# A minibinder against a Desulfuromonadia pyridoxamine 5'-phosphate oxidase domain protein

A phenylalanine on one of the target's helices sits against both binding helices of this 86-residue minibinder. The target is a pyridoxamine 5'-phosphate oxidase N-terminal domain-containing protein from Desulfuromonadia. All structures and effects on binding described here come from computation, not measurement.

Target sequence: MGSNVNGKISQEIIEYIGGTLWAELATVREDGSPVVRTIGAFALDNGGSSIYFATLPNADKTRQIEANNRVSFFFQHEGQQLHEFRNAEVIGSAAKIDADDKLERAVRSIAERSPFVREHIEKNGVGTFGFYEVTASEIKFLDYRKGIGPEAIETVIL

Starting binder: SEEHAEDIAELLVNFTEIMIDKLKTKDERFKERRRRTLERIRNEPISPEEKVRRLLEFFKEIAKDLDPEDRELAEEVLRFVKAEQR

Folding the sequences together gives this model.
């Protein structure tokens, strides 16, 4: 059991993250600056404590993760009503997936969610993407139904 | 980097081919003309960065002729490319 105090990620958080169409991934540049880009090719695993994503192998984000694996992955649905507004921030570390069994699981999980990834892999093979795992250490789930201040934030430590 | 731009360009070539195949027209000469244009852009002696720009323009042109569900796939491709350019 990897979860600690309320360290299980609730089904609501899992479903919220999994229902996000376009997420934002923050990485750290060599100069320490945070930089962000949109990721749509991702999937959850391991009860929500792992998030896989696909990227091109020579992207800036891959070099940034290699140099500093600390990341934040941010999930916010479009079109939310203010009084029911929610989002999730997943704080953790990213690593390239090298093990064959984990790679197969990540590819399958992402392809099930992303017609784009599925079609690309079918045409060009798996090797044209790099696949990464974000291992969550902390998740912050904002839920304005609980209030506007600090009471709106649930923190899961993993 | 130049390698990254080359990867993006090849991805765009591959998805443009897919989009051309998805066009609803049964006019194979029309589709073949679009494929020739794609190959011309692919083979132009220009920087990978400029090739990405040209391929994006052409990809968007093709996408305008797709039915709605195929346009959604094209939009996913465009968002991926935009993310990879950052």
């Amino acid at each position: 059991m990897g979860s600690n105090v309320n360290g299980k990620i609730s089904q609501e958080i899992i479903e919220y993250i999994g229902g996000t169409l376009w997420a934002e991934l923050a990485t750290v540049r060599e100069d320490g600056s945070p930089v962000v880009r949109t990721i749509g090719a991702f999937a959850l695993d391991n009860g929500g404590s792992s998030i896989y994503f696909a990227t091109l192998p020579n992207a800036d984000k891959t070099r940034q993760i290699e140099a500093n694996n600390r990341v934040s992955f941010f999930f916010q649905h479009e079109g939310q009503q203010l009084h029911e507004f929610r989002n999730a921030e997943v704080i953790g570390s990213a690593a390239k997936i090298d093990a064959d069994d984990k790679l197969e699981r990540a590819v399958r999980s992402i392809a099930e969610r992303s017609p784009f990834v599925r079609e690309h892999i079918e045409k060009n093979g798996v090797g044209t993407f790099g696949f990464y795992e974000v291992t969550a250490s902390e998740i912050k789930f904002l839920d304005y139904r609980k209030g506007i201040g600090p009471e709106a934030i649930e923190t899961v430590i993993l | 980097s130049e390698e990254h731009a080359e990867d993006i360009a090849e991805l765009l070539v591959n998805f443009t081919e897919i989009m051309i195949d998805k066009l609803k027209t049964k006019d194979e000469r029309f589709k073949e003309r679009r494929r020739r244009t794609l190959e011309r852009i692919r083979n132009e002696p220009i920087s990978p960065e400029e090739k990405v720009r040209r391929l994006l323009e052409f990809f968007k042109e093709i996408a305008k002729d797709l039915d709605p569900e195929d346009r959604e796939l094209a939009e996913e491709v465009l968002r991926f490319v935009k993310a990879e350019q950052r």

That phenylalanine is the target's Phe116, met by binder helices 1 and 4. Each trial makes one or two substitutions in the running best, initially the starting binder.

## Helix 1 along the target surface

Trial 1 makes N14Q in helix 1, which is predicted to stabilize the complex. Asn14 lies against target Lys123 and hydrogen-bonds to Asn124. Gln14 instead hydrogen-bonds to His120 and packs against both His120 and Asn124, suggesting that the longer amide reaches this polar patch better. The variant becomes the running best.

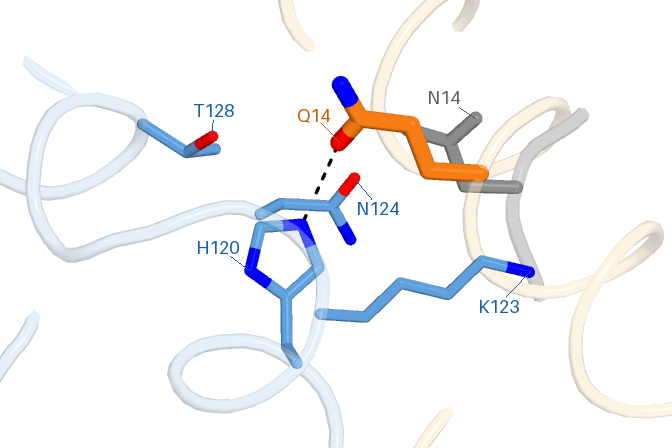
N14Q beside target His120, Lys123, Asn124 and Thr128, with the old side chain gray, the new one orange and target residues blue. Each close-up shows one of several predicted models, with close polar atoms joined by dashes; the text goes by what most predictions agree on, which may be fewer bonds.

With H4L and I18E in trial 2, the binder is predicted to bind less avidly. Leu4 keeps the contacts of His4 with target Leu56, Asn58 and Ala59. Glu18 touches Lys123 as Ile18 does, but brings a negative charge close to target Glu119. Repulsion is a plausible cause, though neither substitution is tested alone. The pair is dropped.

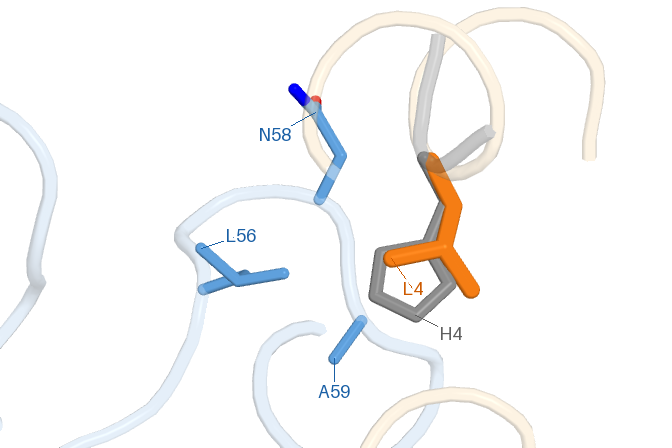
H4L with target Leu56, Asn58 and Ala59.

Given K22M in trial 3, the variant is expected to roughly equal the running best. Lys22, in helix 1, forms a salt bridge with target Glu119, whereas Met22 finds no lasting partner. The bridge seems dispensable here, but with nothing gained, Lys22 stays.

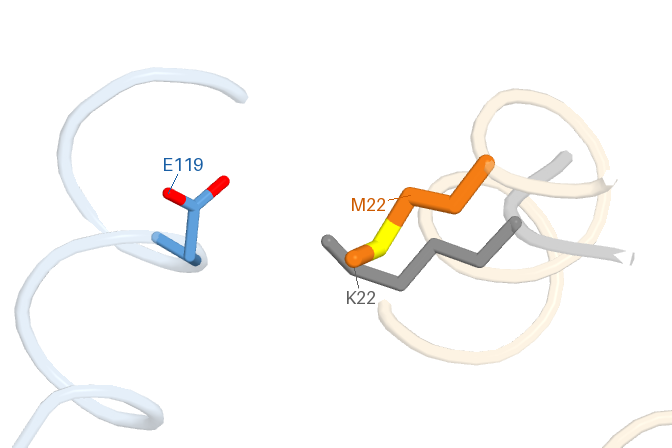
K22M near target Glu119.

## Central and polar contacts on helices 1 and 4

For trial 4, the model estimates that L11R and E84L greatly diminish binding. In the running best, Leu11 rests on target Leu56, His120 and Phe129. Glu84, in helix 4, hydrogen-bonds to Thr55, touches Leu56 and pairs with Lys61. The variant cannot be placed reliably, so its contacts are unknown. Either a charge in a greasy patch or the loss of Glu84's polar bonds could be responsible. Both are discarded.

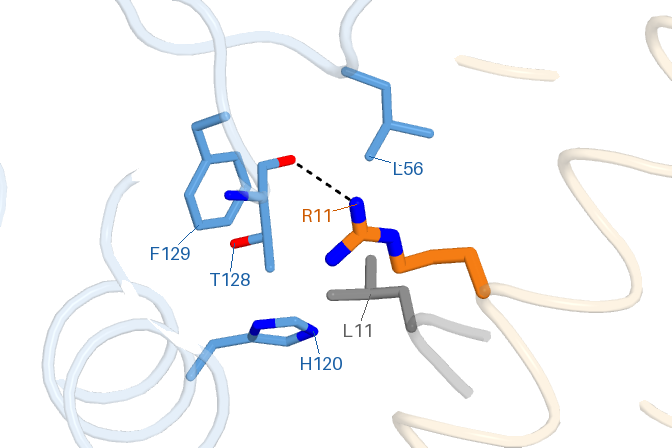
L11R among target Leu56, His120, Thr128 and Phe129.

In trial 5, the modelled interaction of the L11E and D21A variant loses much strength against the running best. Again no dependable binding mode emerges. Glu11 would put a charge where leucine meets Leu56 and Phe129, and Ala21 cannot form the salt bridge that Asp21 makes with target Lys123. Both charged replacements of Leu11 fit a need for a nonpolar side chain, but neither is isolated. The running best stands.

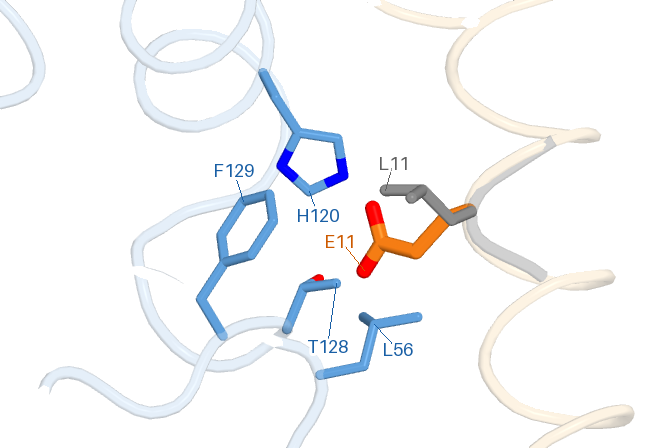
L11E, with the variant laid onto the earlier design's pose, near target Leu56, His120, Thr128 and Phe129.

Trial 6 combines H4R and D7P, which are predicted to hinder binding severely. Arg4 leaves the Leu56, Asn58 and Ala59 patch for a salt bridge with target Asp60. Pro7 lacks the hydrogen bond from Asp7 to Asn58 and only grazes Leu56. Proline may also distort helix 1. Neither substitution is kept.

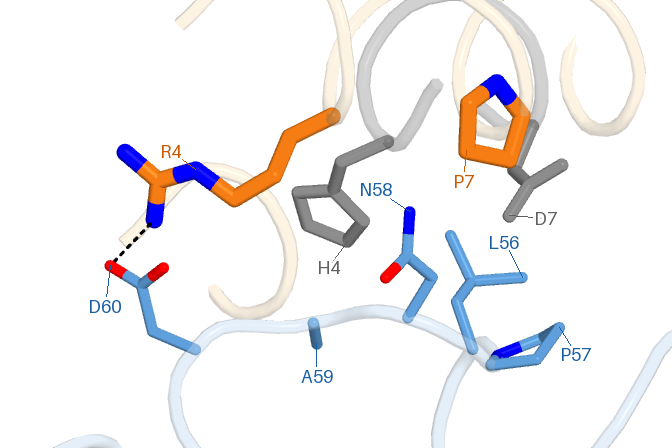
H4R and D7P along the target loop from Leu56 to Asp60.

The computed outcome of E84R, in trial 7, is a strongly destabilized complex. No convincing pose is found. Arginine would replace the acid that binds target Thr55 and Lys61 with a larger side chain that should repel the lysine. This single substitution supports an important role for Glu84, which stays.

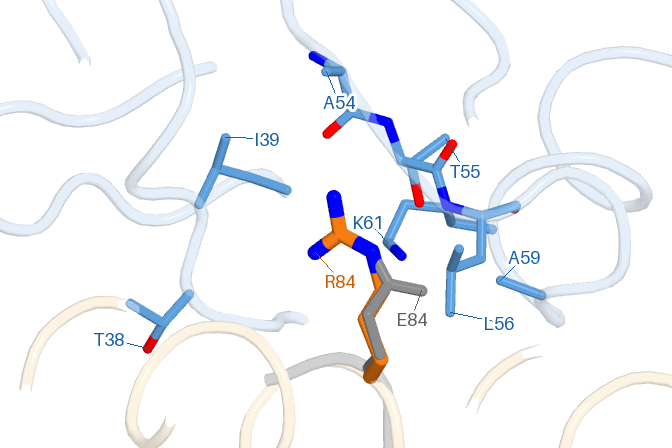
E84R, with the variant laid onto the earlier design's pose, near target Thr55, Leu56 and Lys61.

## Helix 1 facing target His120 and Lys123

With I18G in trial 8, the binder is predicted to bind less avidly. Ile18 leans on target Lys123, while Gly18 has no side chain to do so, and nearby Gln14 stops packing against Asn124. Lost packing and glycine's poor helix propensity may both contribute. Ile18 is retained.

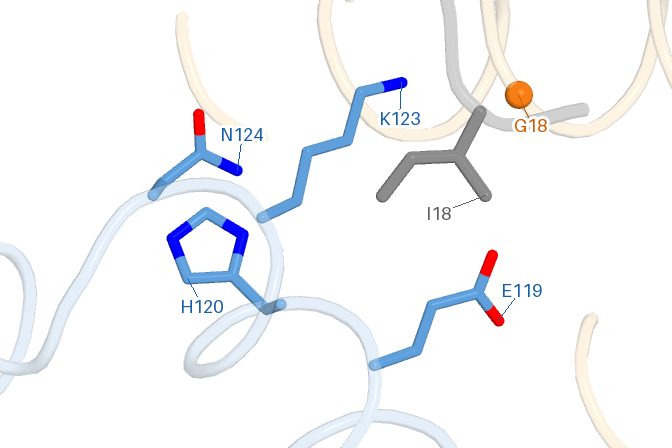
I18G facing target Glu119, His120, Lys123 and Asn124.

Given I18W in trial 9, the variant is expected to fall far short of the running best. Despite its size, Trp18 only brushes target Glu119 and Lys123, and Gln14 loses its packing against His120 and Asn124. The position seems to need a particular fit that bulk cannot supply. Ile18 again stays.

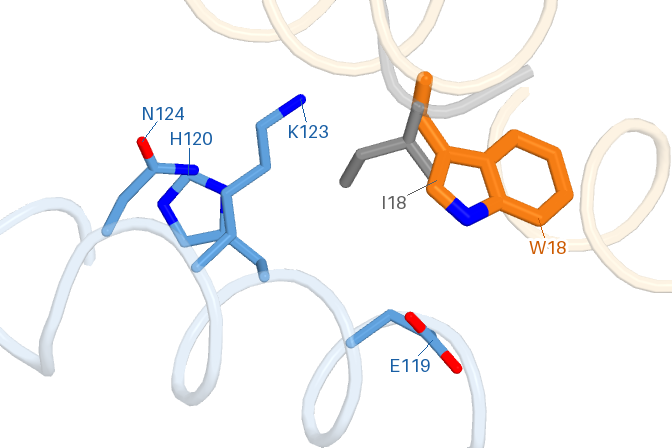
I18W facing target Glu119, His120, Lys123 and Asn124.

In trial 10, the model estimates that H4K and Q14E sharply diminish binding. Like Arg4 earlier, Lys4 trades the histidine's packing for a salt bridge to target Asp60. Glu14 keeps a hydrogen bond to His120 and adds one to Asn124, while Ile18 comes away from Lys123. The new polar bonds may not repay the lost packing, but the substitutions cannot be judged separately. Both are dropped.

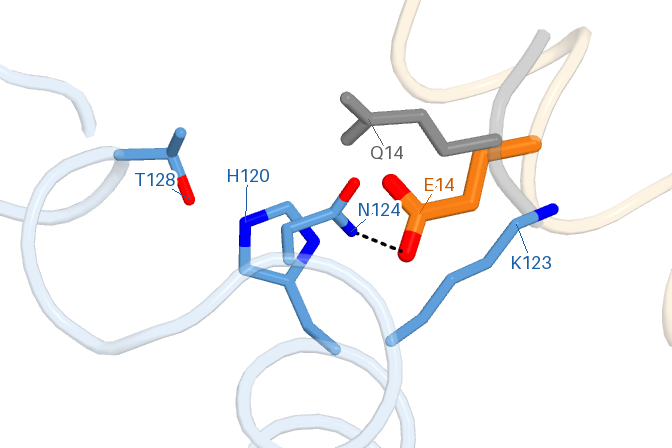
Q14E with target His120, Lys123, Asn124 and Thr128.

## Helix 4 near target Trp22 and Phe116

In trial 11, the predicted interaction of the A83F variant gains strength over the running best. Ala83, near the end of helix 4, touches only target Thr38. Phe83 keeps that contact and reaches Trp22, probably filling vacant space with a ring suited to an aromatic neighbor. This variant becomes the running best.

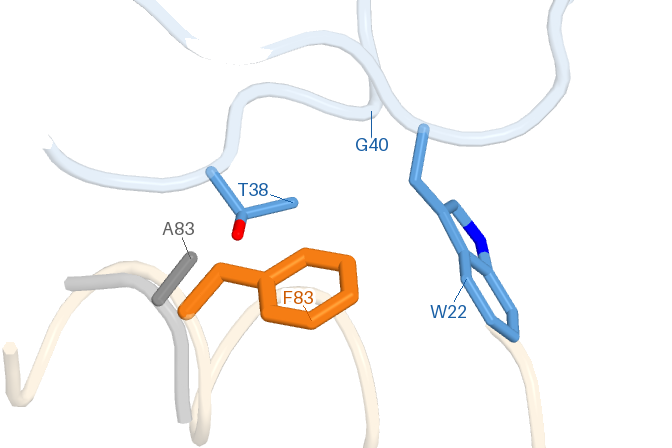
A83F with target Trp22, Thr38 and Gly40.

Trial 12 makes L73Y, which is predicted to hinder binding greatly. Leu73, in helix 4, nestles against target Pro115, Phe116 and Glu119. Tyr73 loses Pro115, and distant Asp7 loses contacts with Asn58. The larger, flatter side chain may shift how the whole binder sits. Leu73 is kept.

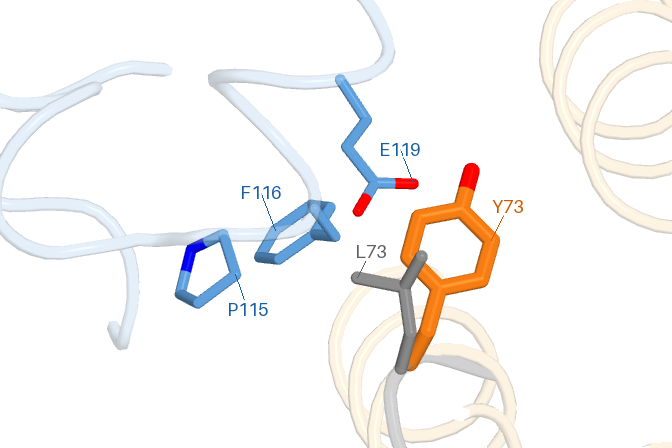
L73Y against target Pro115, Phe116 and Glu119.

## The two ends of helix 1

The computed outcome of S1E and E3I, in trial 13, is a much less stable complex. Ser1 hardly meets target Asn58 and Arg63, whereas Glu1 lies against Asp60, another acid. Ile3 gives up the contact of Glu3 with Asn58. His4 and Asp7 also leave Leu56, suggesting that the start of the helix is displaced. The pair is discarded.

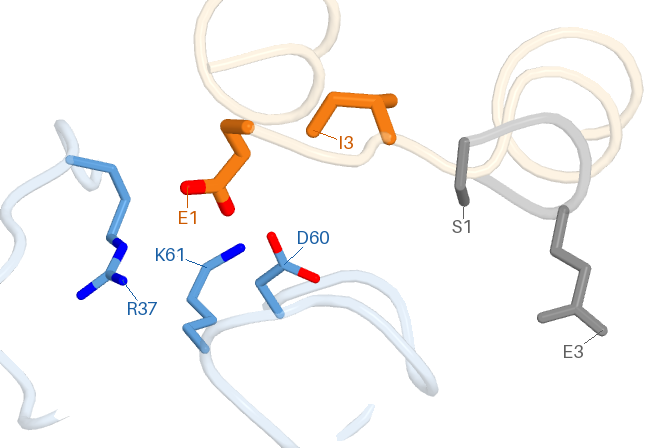
S1E and E3I near target Arg37, Asp60 and Lys61, with the old binder laid onto the new pose.

With I18L and K22N in trial 14, the binder is expected to bind far less avidly. Leu18 still touches target Lys123, while Asn22 loses the salt bridge to Glu119. Since K22M removes that bridge without an evident cost, the contacts explain little of this drop. Neither substitution is carried forward.

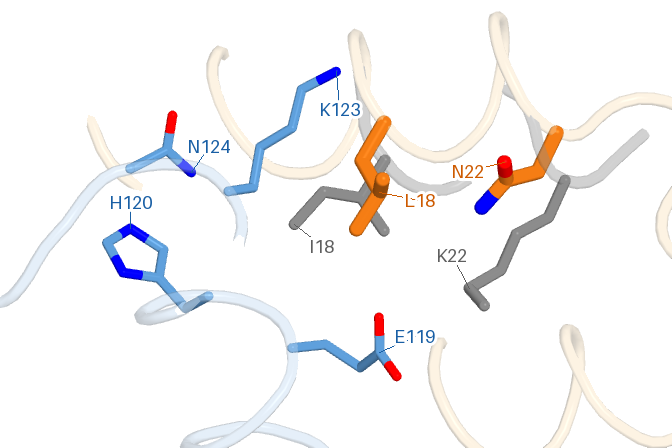
I18L and K22N facing target Glu119, His120, Lys123 and Asn124.

Given D21Y in trial 15, the variant is expected to fall short of the running best. Tyr21 lies against target Lys123 but cannot replace the salt bridge from Asp21, and Glu84 loses contacts with Thr55 and Leu56. An acid appears to suit the lysine better than a ring, so Asp21 stays.

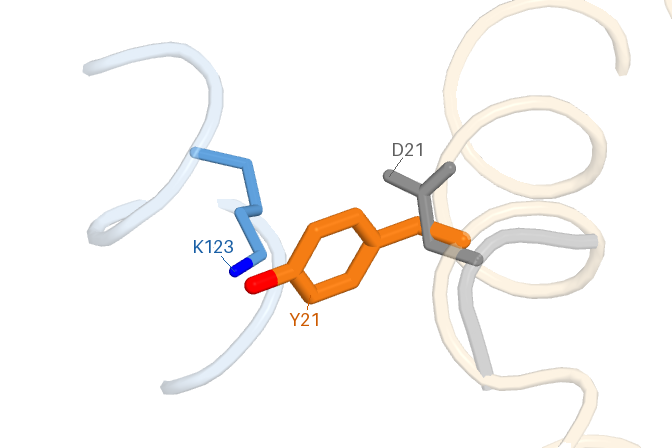
D21Y beside target Lys123.

## The rim of the interface

In trial 16, the model estimates that E17D and D70N boost binding. Glu17, in helix 1, scarcely reaches target Lys123, whereas the shorter Asp17 forms a salt bridge with it. Position 70, in helix 4, has no stable target contact as either residue. The bridge is a plausible explanation, but removing the charge at 70 could also matter. Both enter the running best.

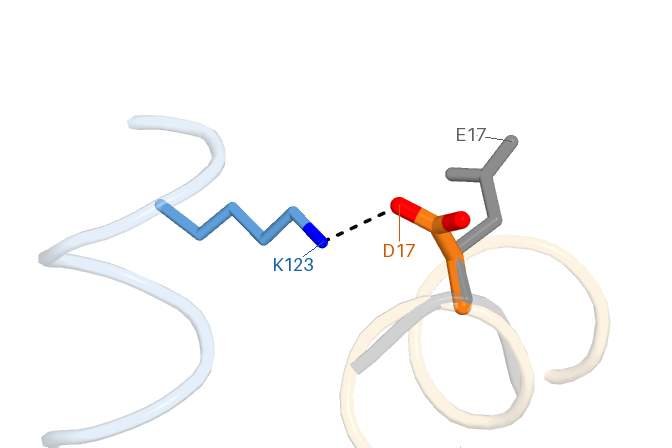
E17D beside target Lys123.

In trial 17, the modelled interaction of the R79Q variant keeps about the strength of the running best. Arg79 and Gln79 both rest on target Trp22 from helix 4, so this contact does not seem to need a positive charge. Arg79 is retained.

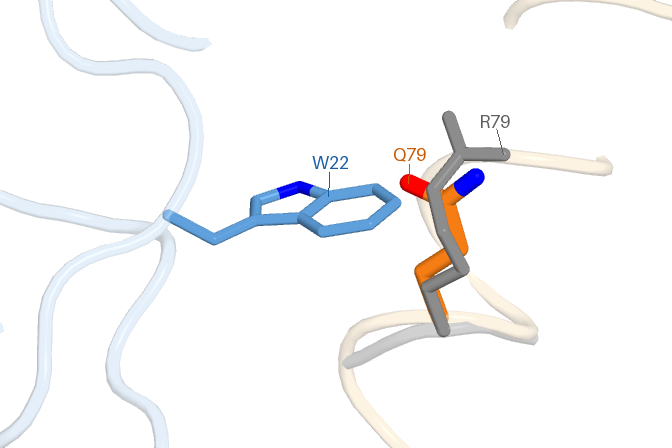
R79Q against target Trp22.

Trial 18 makes K24P, which is predicted to be roughly binding-neutral. Neither lysine nor proline at this loop position engages the target steadily. Binder Glu76 loses its hydrogen bond to the Phe116 backbone with little apparent effect. Lys24 stays.

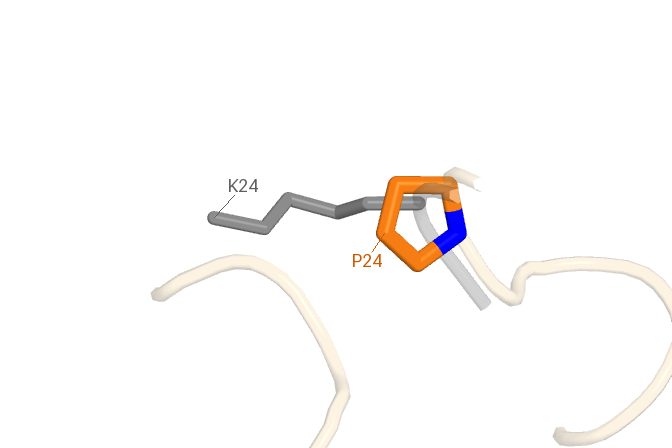
K24P, with no target residue close enough to be drawn.

## The whole interface

The best design comes from trial 16 and carries N14Q, E17D, D70N and A83F. It is predicted to bind far better than the starting binder, with a confidently modelled interface.

Final binder: SEEHAEDIAELLVQFTDIMIDKLKTKDERFKERRRRTLERIRNEPISPEEKVRRLLEFFKEIAKDLDPENRELAEEVLRFVKFEQR

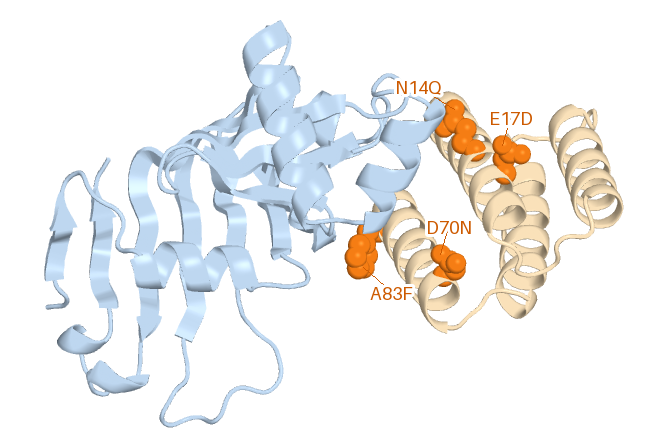
The final complex, with the target pale blue, the binder pale orange and side chains that differ from the start as orange spheres.

The predictions favor a nonpolar center, with binder Leu11, Phe15, Leu73, Val77 and Phe80 covering the target surface around Leu56, Phe116 and Phe129. Among these, only Leu73 is substituted alone, and leucine is preferred to tyrosine there. A ring at 83 suits target Trp22, and no tested variant improves on Ile18 against Lys123.

Around this center, the predictions favor Gln14 at target His120, an acid at 84 for Thr55 and Lys61, and an acid at 21 for Lys123, probably aided by Asp17. Glu3, His4 and Asp7 are best left along the loop around Asn58, although that evidence comes from paired substitutions. Binder positions 22, 24 and 79 each tolerate a replacement.

The models disfavor arginine at 84, glycine or tryptophan at 18, and tyrosine at 21 or 73. With less certainty, they also argue against a charge at 11, proline at 7, and basic residues at 4 that trade packing for a salt bridge to target Asp60.